Designing a nanobody against an ACT domain-containing protein

Target, an ACT domain-containing protein: MIIKQLSVFLQNELGRLEEVTDILYKHSINISALCIAETAEYGVLRMIVSDIEKAAEVLKDEDFSVKITNVICMETPDVPGELHKALKVLSAQGINLSYMYGYSNGGTARLILKVSDPEKAMELLK

Starting nanobody: DVQLQESGGGLVQAGGSLRLSCAASGSITDFPLVGWWRQAPGKEREFVARIFGGRDTKLADSVKGRFTISIDSAENTLALQMNRLKPEDTAVYYCFALDDDEYWGQGTQVTVSS

Here is the predicted structure of the unmutated complex.
Amino acid sequence: MIIKQLSVFLQNELGRLEEVTDILYKHSINISALCIAETAEYGVLRMIVSDIEKAAEVLKDEDFSVKITNVICMETPDVPGELHKALKVLSAQGINLSYMYGYSNGGTARLILKVSDPEKAMELLK
Amino acid sequence: DVQLQESGGGLVQAGGSLRLSCAASGSITDFPLVGWWRQAPGKEREFVARIFGGRDTKLADSVKGRFTISIDSAENTLALQMNRLKPEDTAVYYCFALDDDEYWGQGTQVTVSS
């Protein structure tokens, strides 16, 4: 399904992640998934949160740069080749995958995918 | 869909100056990060300069004191002023913008003759 992701843009400084999580904690916002992508010049914290509109508001109030992005949340069997099959379907139809993160717990994988056309991707992956 | 287009490259003698400009199809100030990378022949693309959050600038050590990065909000452009150019500054210069996706321009050639 299509869900909203919160992206927080960070300079490469220790303690900035703790600051973000402290702000979210103080506003009773839960984080259900996250990943950090980092280069030498910046970091991007990507999160799935319980109240994205409030999360974006409170972080902006603290001078963080944030974006709300549509992403695909999907489950796939945690067996060899199943993710590859899904990705081949997308690439065959010209849908670009920018990044992906998720976790597998022994039977299914739960994945967050950023794609160029989320609505078309959802039709293809049904 | 974001498109970036560089201009201002060319051939210049060592010690000279060039000003690069990057036009964006969307508002340049909407990007959390904008900047310039360059790639010399046979080398990896390397960082030159960036603006974070519209005001926090960083330059690579090799260009500090010689290059200046700025945003012209009225023109909706990202600029790189390059002074005291050296032959080692010869490269293709790429405009970069970061939303949740990465956007690159097609690049503009800068050639510094000795």

Every structure and outcome here is a computed view of the interface, and none was measured in a laboratory.

1. Problem: What does P32W/K58R/D99N, with a mutation in each CDR loop, do to the starting nanobody? Solution: Affinity is expected to stay about the same, so the start remains the running best. P32 rests on target F9 and K67, and the larger tryptophan also reaches S7, V44, S65 and V66. N99 trades packing on target K67 for a backbone hydrogen bond, while R58 loses the lysine's salt bridge to target E41. Gains and losses may cancel.

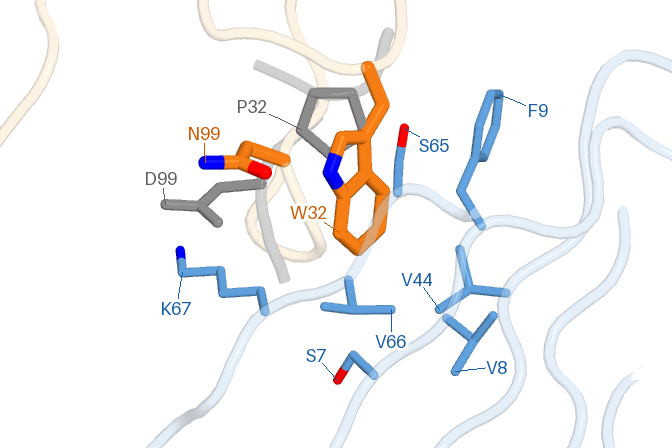
P32W and D99N near target F9, S65 and K67, with old side chains gray, new ones orange and target residues blue. Here and below, any dashes link polar atoms that lie close in one sampled model; some don't hold up in repeat predictions, and the text doesn't count them.

2. Problem: How does D100F, an aromatic ring in place of a CDR3 acid, fare? Solution: It is expected to reduce affinity greatly. D100 forms a salt bridge with target R46 and hydrogen bonds to S7 and Y99. Phenylalanine has neither the charge nor the side-chain oxygens for these bonds, which may be why the binder can no longer be placed reliably.

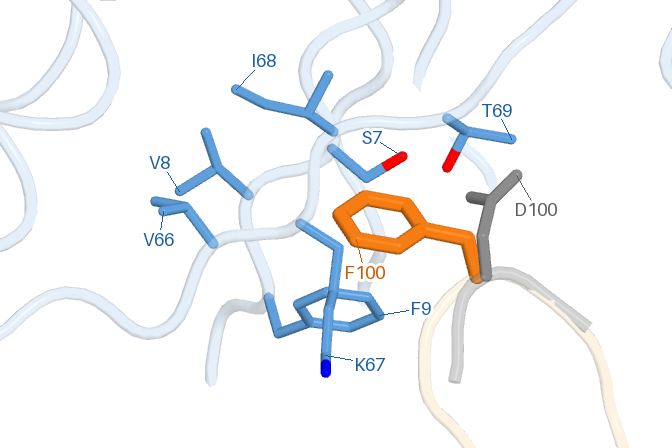
D100F, laid onto the earlier design's pose, near target S7, K67 and T69.

3. Problem: What follows from P32N/F52Y/E102Y, spread across the three CDRs? Solution: This design is expected to be a weaker binder. N32 and Y52 keep touching target F9 and add hydrogen bonds around S65. In CDR3, however, Y102 loses the glutamate's hydrogen bond to target Y42, and binder D101 lets go of target S98 and K114. The new polar contacts apparently do not repay those losses.

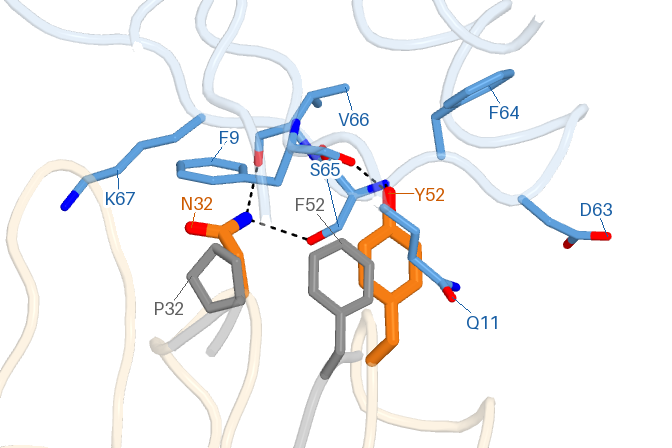
F52Y and P32N beside target F9, F64, S65 and V66.

4. Problem: What happens with P32M/L33M in CDR1 and D101E in CDR3? Solution: Together they are expected to enhance affinity, and the design becomes the running best. M32 adds target S7, V8 and V66 to the proline's contacts, and its backbone bonds to S65. M33 touches target F9 as well as Y42, while E101 keeps the aspartate's bonds to target S98 and K114 and packs against S98. Flexible, nonpolar methionines plausibly mould to these strands, though no single mutation can take the credit.

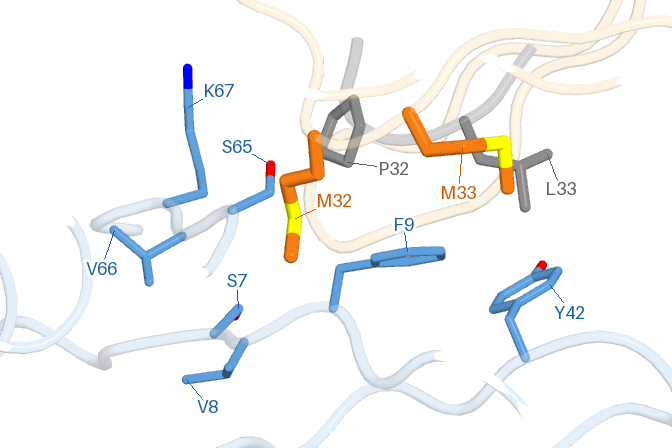
P32M and L33M against target S7, V8, F9 and Y42.

5. Problem: Where does M33F in CDR1, with D99N/E101D in CDR3, lead? Solution: A much weaker binder is expected. F33 touches target F9 and Y42 as methionine does, and D101 still bonds to target S98 and K114. Neutral N99, though, loses the salt bridge that D99 now makes with target K67, and binder M32 slips off target S7 and V8. Both lost charge and disturbed packing may contribute.

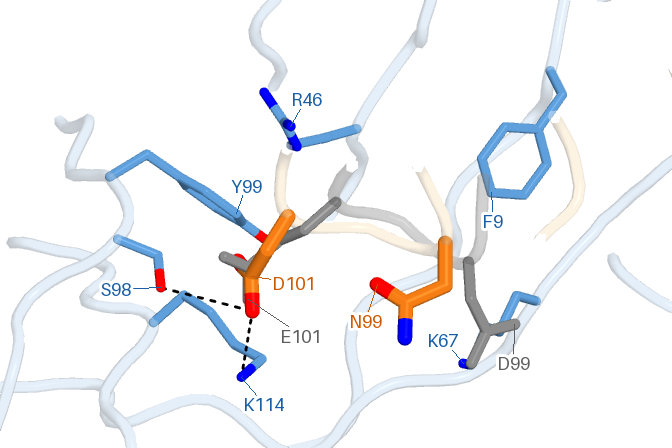
E101D and D99N with target K67, S98 and K114.

6. Problem: What comes of placing two serines in CDR2, G53S/D56S? Solution: The pair is expected to enhance affinity and joins the running best. Neither original residue holds a steady contact with the target. S53 only grazes target D63 and S65, and S56 stays unengaged, so the contacts do not explain the gain.

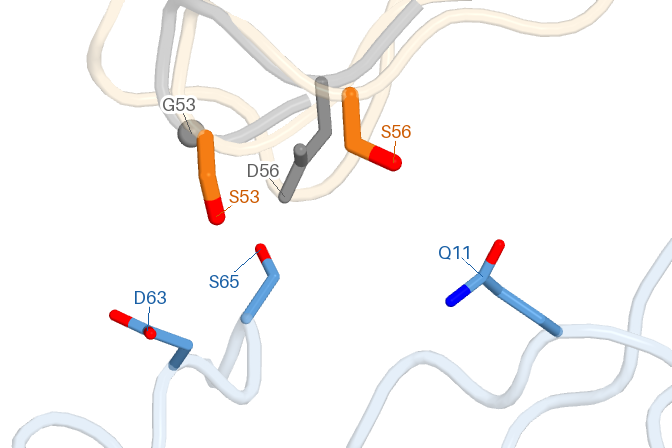
G53S and D56S near target Q11, D63 and S65.

7. Problem: What if the CDR3 acid grows by one carbon, in D100E? Solution: Affinity is expected to fall sharply. E100 still pairs with target R46 and bonds to S7 and Y99, but lacks the aspartate's hydrogen bond to Q5 and its backbone bond to R46. Binder E101 also loses its salt bridge with target K114. The site seems to select for length as well as charge.

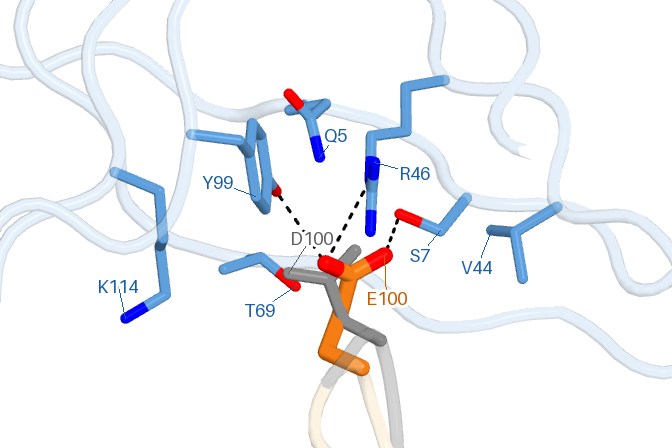
D100E among target Q5, S7, R46 and Y99.

8. Problem: How does S56H/E102M, in CDR2 and CDR3, compare with the running best? Solution: It is expected to be a far weaker binder. No dependable pose emerges, so new contacts cannot be read. Methionine cannot reproduce the hydrogen bond from E102 to target Y42, a plausible cost, but histidine in place of the unengaged S56 may matter too.

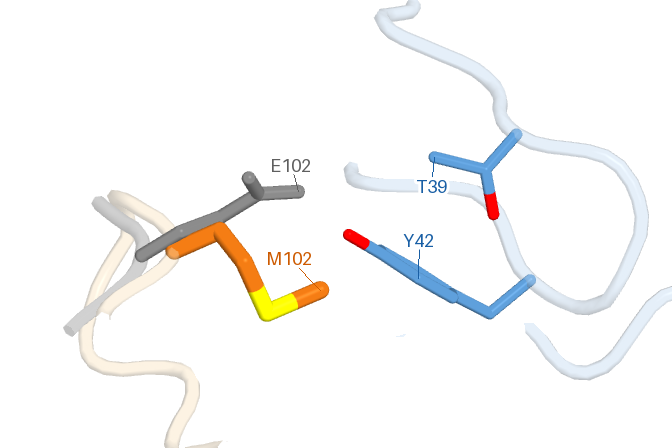
E102M beside target T39 and Y42.

9. Problem: What is the effect of M32P/M33I, which returns proline to CDR1 beside a branched residue? Solution: These mutations are expected to reduce affinity. P32 gives up target S7 and V8, along with the backbone hydrogen bond to S65, and I33 keeps target Y42 but leaves F9. Proline is rigid and has no backbone NH to donate, and both replacements probably lack methionine's reach.

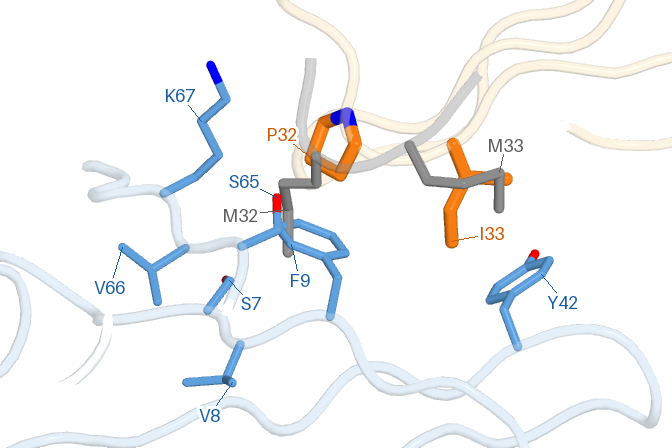
M32P and M33I with target S7, V8, F9, Y42 and S65.

10. Problem: What do S56Q/K58T in CDR2 and D100V in CDR3 do together? Solution: They are expected to reduce affinity greatly. Q56 gains a hydrogen bond to the backbone of target D63, and T58 one to Q11, where their predecessors contribute little. But V100 merely leans on target K114, abandoning the aspartate's bonds to Q5, S7, R46 and Y99. That loss probably outweighs the additions in CDR2.

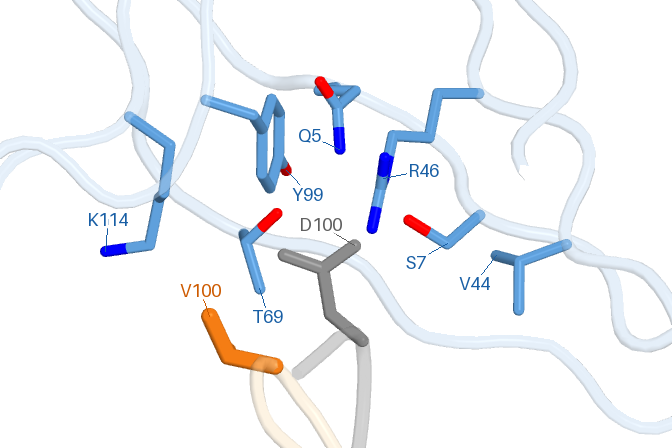
D100V near target R46, Y99 and K114.

11. Problem: How does the binder respond to F52Y in CDR2 with D99E/D100K in CDR3? Solution: Much weaker binding is expected. The complex is too uncertain to show whether Y52 still covers target F9 or E99 still pairs with target K67. K100 puts a positive charge where aspartate faces target R46, a likely source of repulsion, although it is not tested alone.

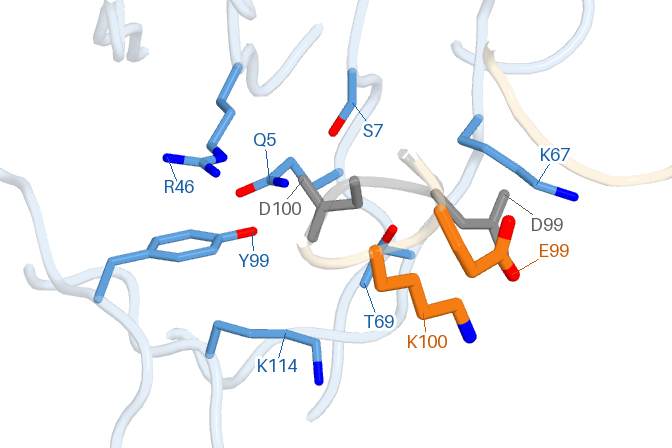
D100K and D99E with target R46, K67 and Y99.

12. Problem: What results from R55Y in CDR2 with F96V/D100G in CDR3? Solution: The design is expected to be a far weaker binder, and it has no trustworthy pose. In the running best, R55 pairs with target D63, F96 lies against target Y42, and D100 bonds around target R46. The mutations remove both charges and the ring at once, so their costs cannot be separated.

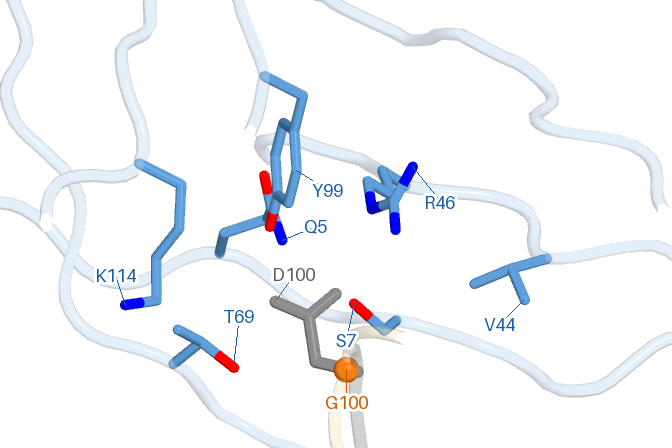
D100G among target Q5, S7, R46 and Y99.

13. Problem: What does a larger, nonpolar side chain in CDR2 do, in S53L? Solution: It is expected to enhance affinity, and is carried forward in the running best. Where serine only brushes target D63 and S65, leucine packs against both. As this is the sole mutation, the gain belongs to it, probably because its longer side chain fills space beside the target's loop.

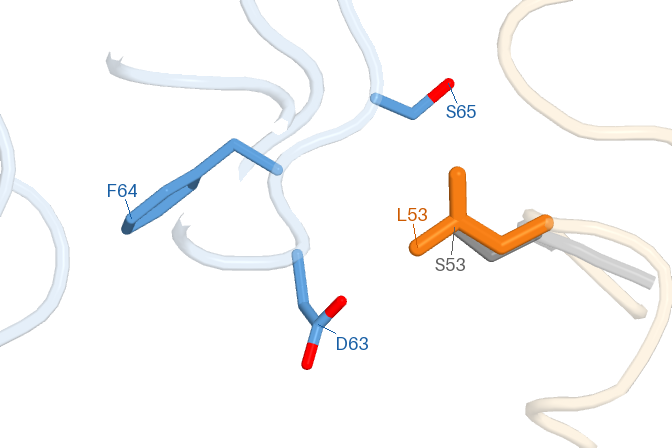
S53L beside target D63, F64 and S65.

14. Problem: What about F52S in CDR2 with D100L in CDR3? Solution: A large drop in affinity is expected, and the binder's placement becomes uncertain. Serine lacks the ring that F52 lays on target F9 and Q11. Leucine resembles aspartate in shape but cannot make its side-chain bonds to target S7, R46 and Y99. Either loss could contribute.

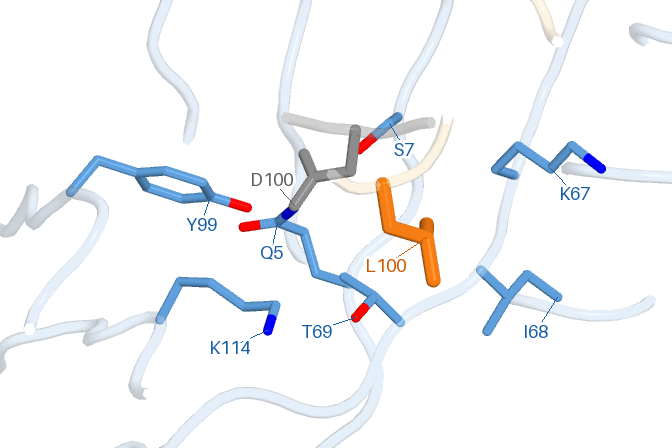
D100L near target Q5, S7, T69 and Y99.

15. Problem: How does R55I, alone in CDR2, turn out? Solution: It is expected to reduce affinity greatly. R55 forms a salt bridge with target D63, whereas the isoleucine design yields no reliable pose. The lost bridge need not be the cause: a branched, nonpolar residue may simply suit this loop position less well than a long, charged one.

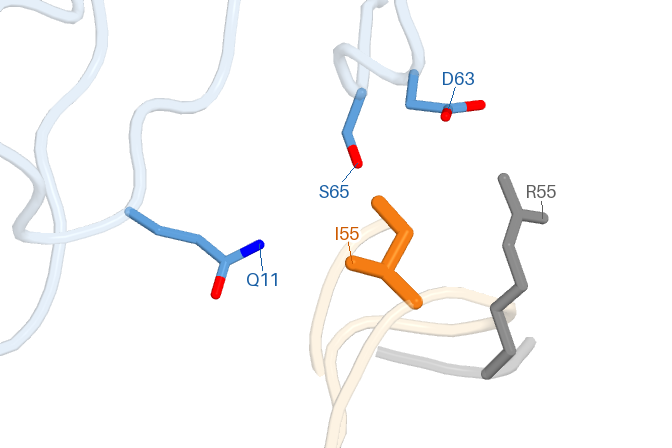
R55I with target Q11, D63 and S65.

16. Problem: What changes when F31L/F52L swaps rings for leucines in CDR1 and CDR2? Solution: Expected affinity is about the same, and the running best stands. L31 loses a faint contact with target S65, while L52 keeps target F9 but leaves Q11. Binder L53 loses its packing and R55 its salt bridge to target D63. The contacts do not explain why this costs so little.

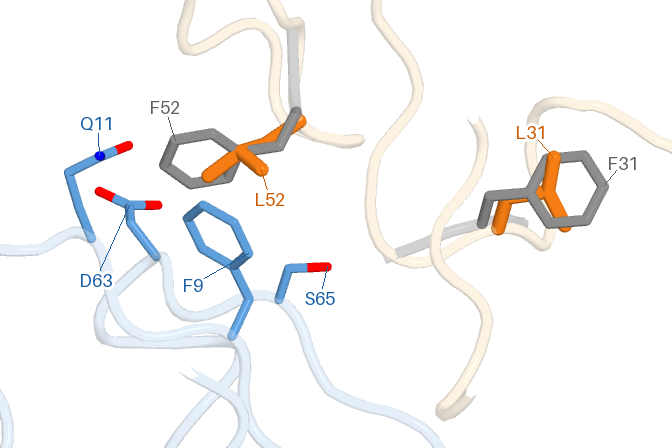
F52L and F31L near target F9, Q11 and S65.

17. Problem: Where do F52L/L53V in CDR2 and L98I in CDR3 leave the design? Solution: It is expected to be a weaker binder. L52 keeps target F9 and trades Q11 for S65, and I98 touches target F9, Y42 and V44 just as leucine does. The shorter V53 no longer reaches target D63 or S65, and framework residues W37 and F47 exchange packing on target E41 for hydrogen bonds. Looser packing overall may be responsible.

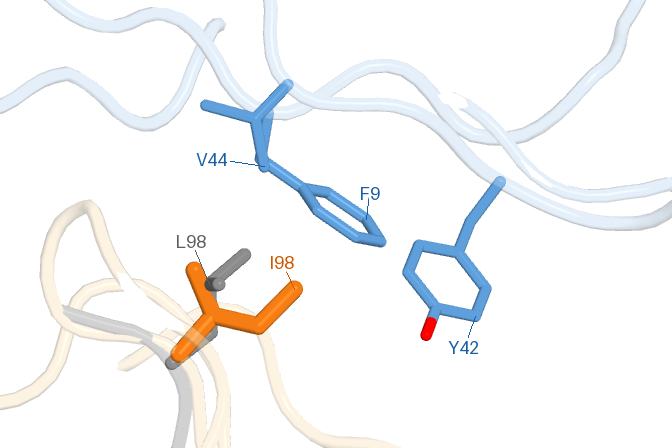
L98I against target F9, Y42 and V44.

18. Problem: What happens when R55K exchanges one positive CDR2 residue for another? Solution: It is expected to leave affinity essentially unchanged, so the running best keeps arginine. K55 makes no lasting contact with the target, which suggests that the salt bridge to target D63 is dispensable. Set beside R55I, this points to a preference for positive charge or a long, flexible, polar side chain.

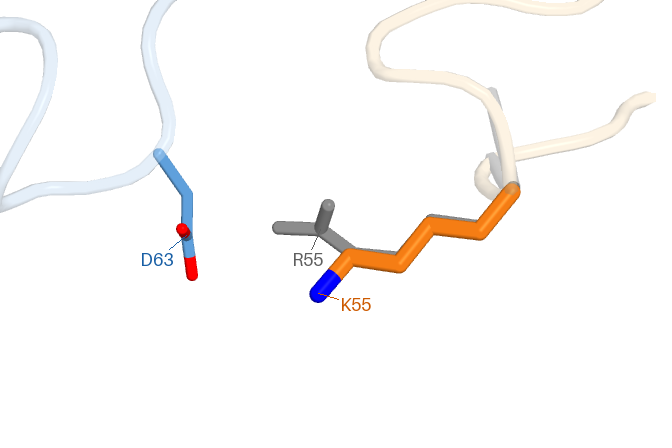
R55K beside target D63.

The best design overall carries P32M/L33M/G53L/D56S/D101E and is expected to be a much stronger binder than the start, with a confidently predicted interface.

Its sequence: DVQLQESGGGLVQAGGSLRLSCAASGSITDFMMVGWWRQAPGKEREFVARIFLGRSTKLADSVKGRFTISIDSAENTLALQMNRLKPEDTAVYYCFALDDEEYWGQGTQVTVSS

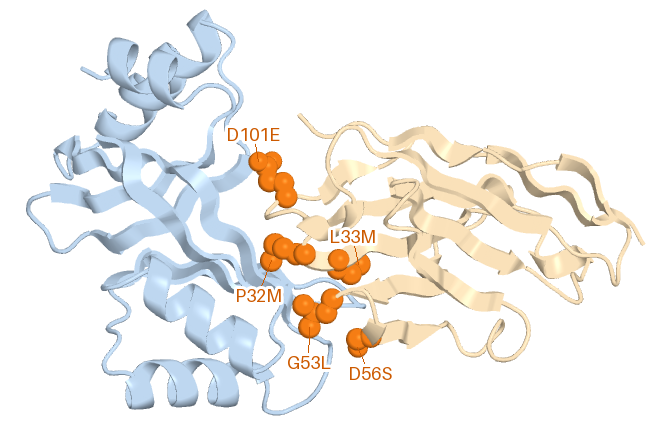
The whole final complex, with the target pale blue, the binder pale orange and side chains that differ from the start as orange spheres.

What does this target want from a binder? Above all, the predictions favor an acidic CDR3 built around D100, whose short side chain fits among target Q5, S7, R46 and Y99. Every design that replaces it, even with glutamate, is expected to bind far more weakly. Around it, binder D99 pairs with target K67, E101 with target K114, and E102 bonds to target Y42.

The predictions also favor nonpolar cover over target F9, Y42 and the nearby strands, supplied by binder M32, M33, F52, F96 and L98, with framework W37 and F47 against target E41. In CDR2 they favor leucine at 53, against target D63 and S65, and arginine or lysine at 55. They argue against isoleucine at 55, against exchanging the CDR1 methionines for proline and isoleucine, and against giving up CDR3's acidic contacts for extra hydrogen bonds elsewhere.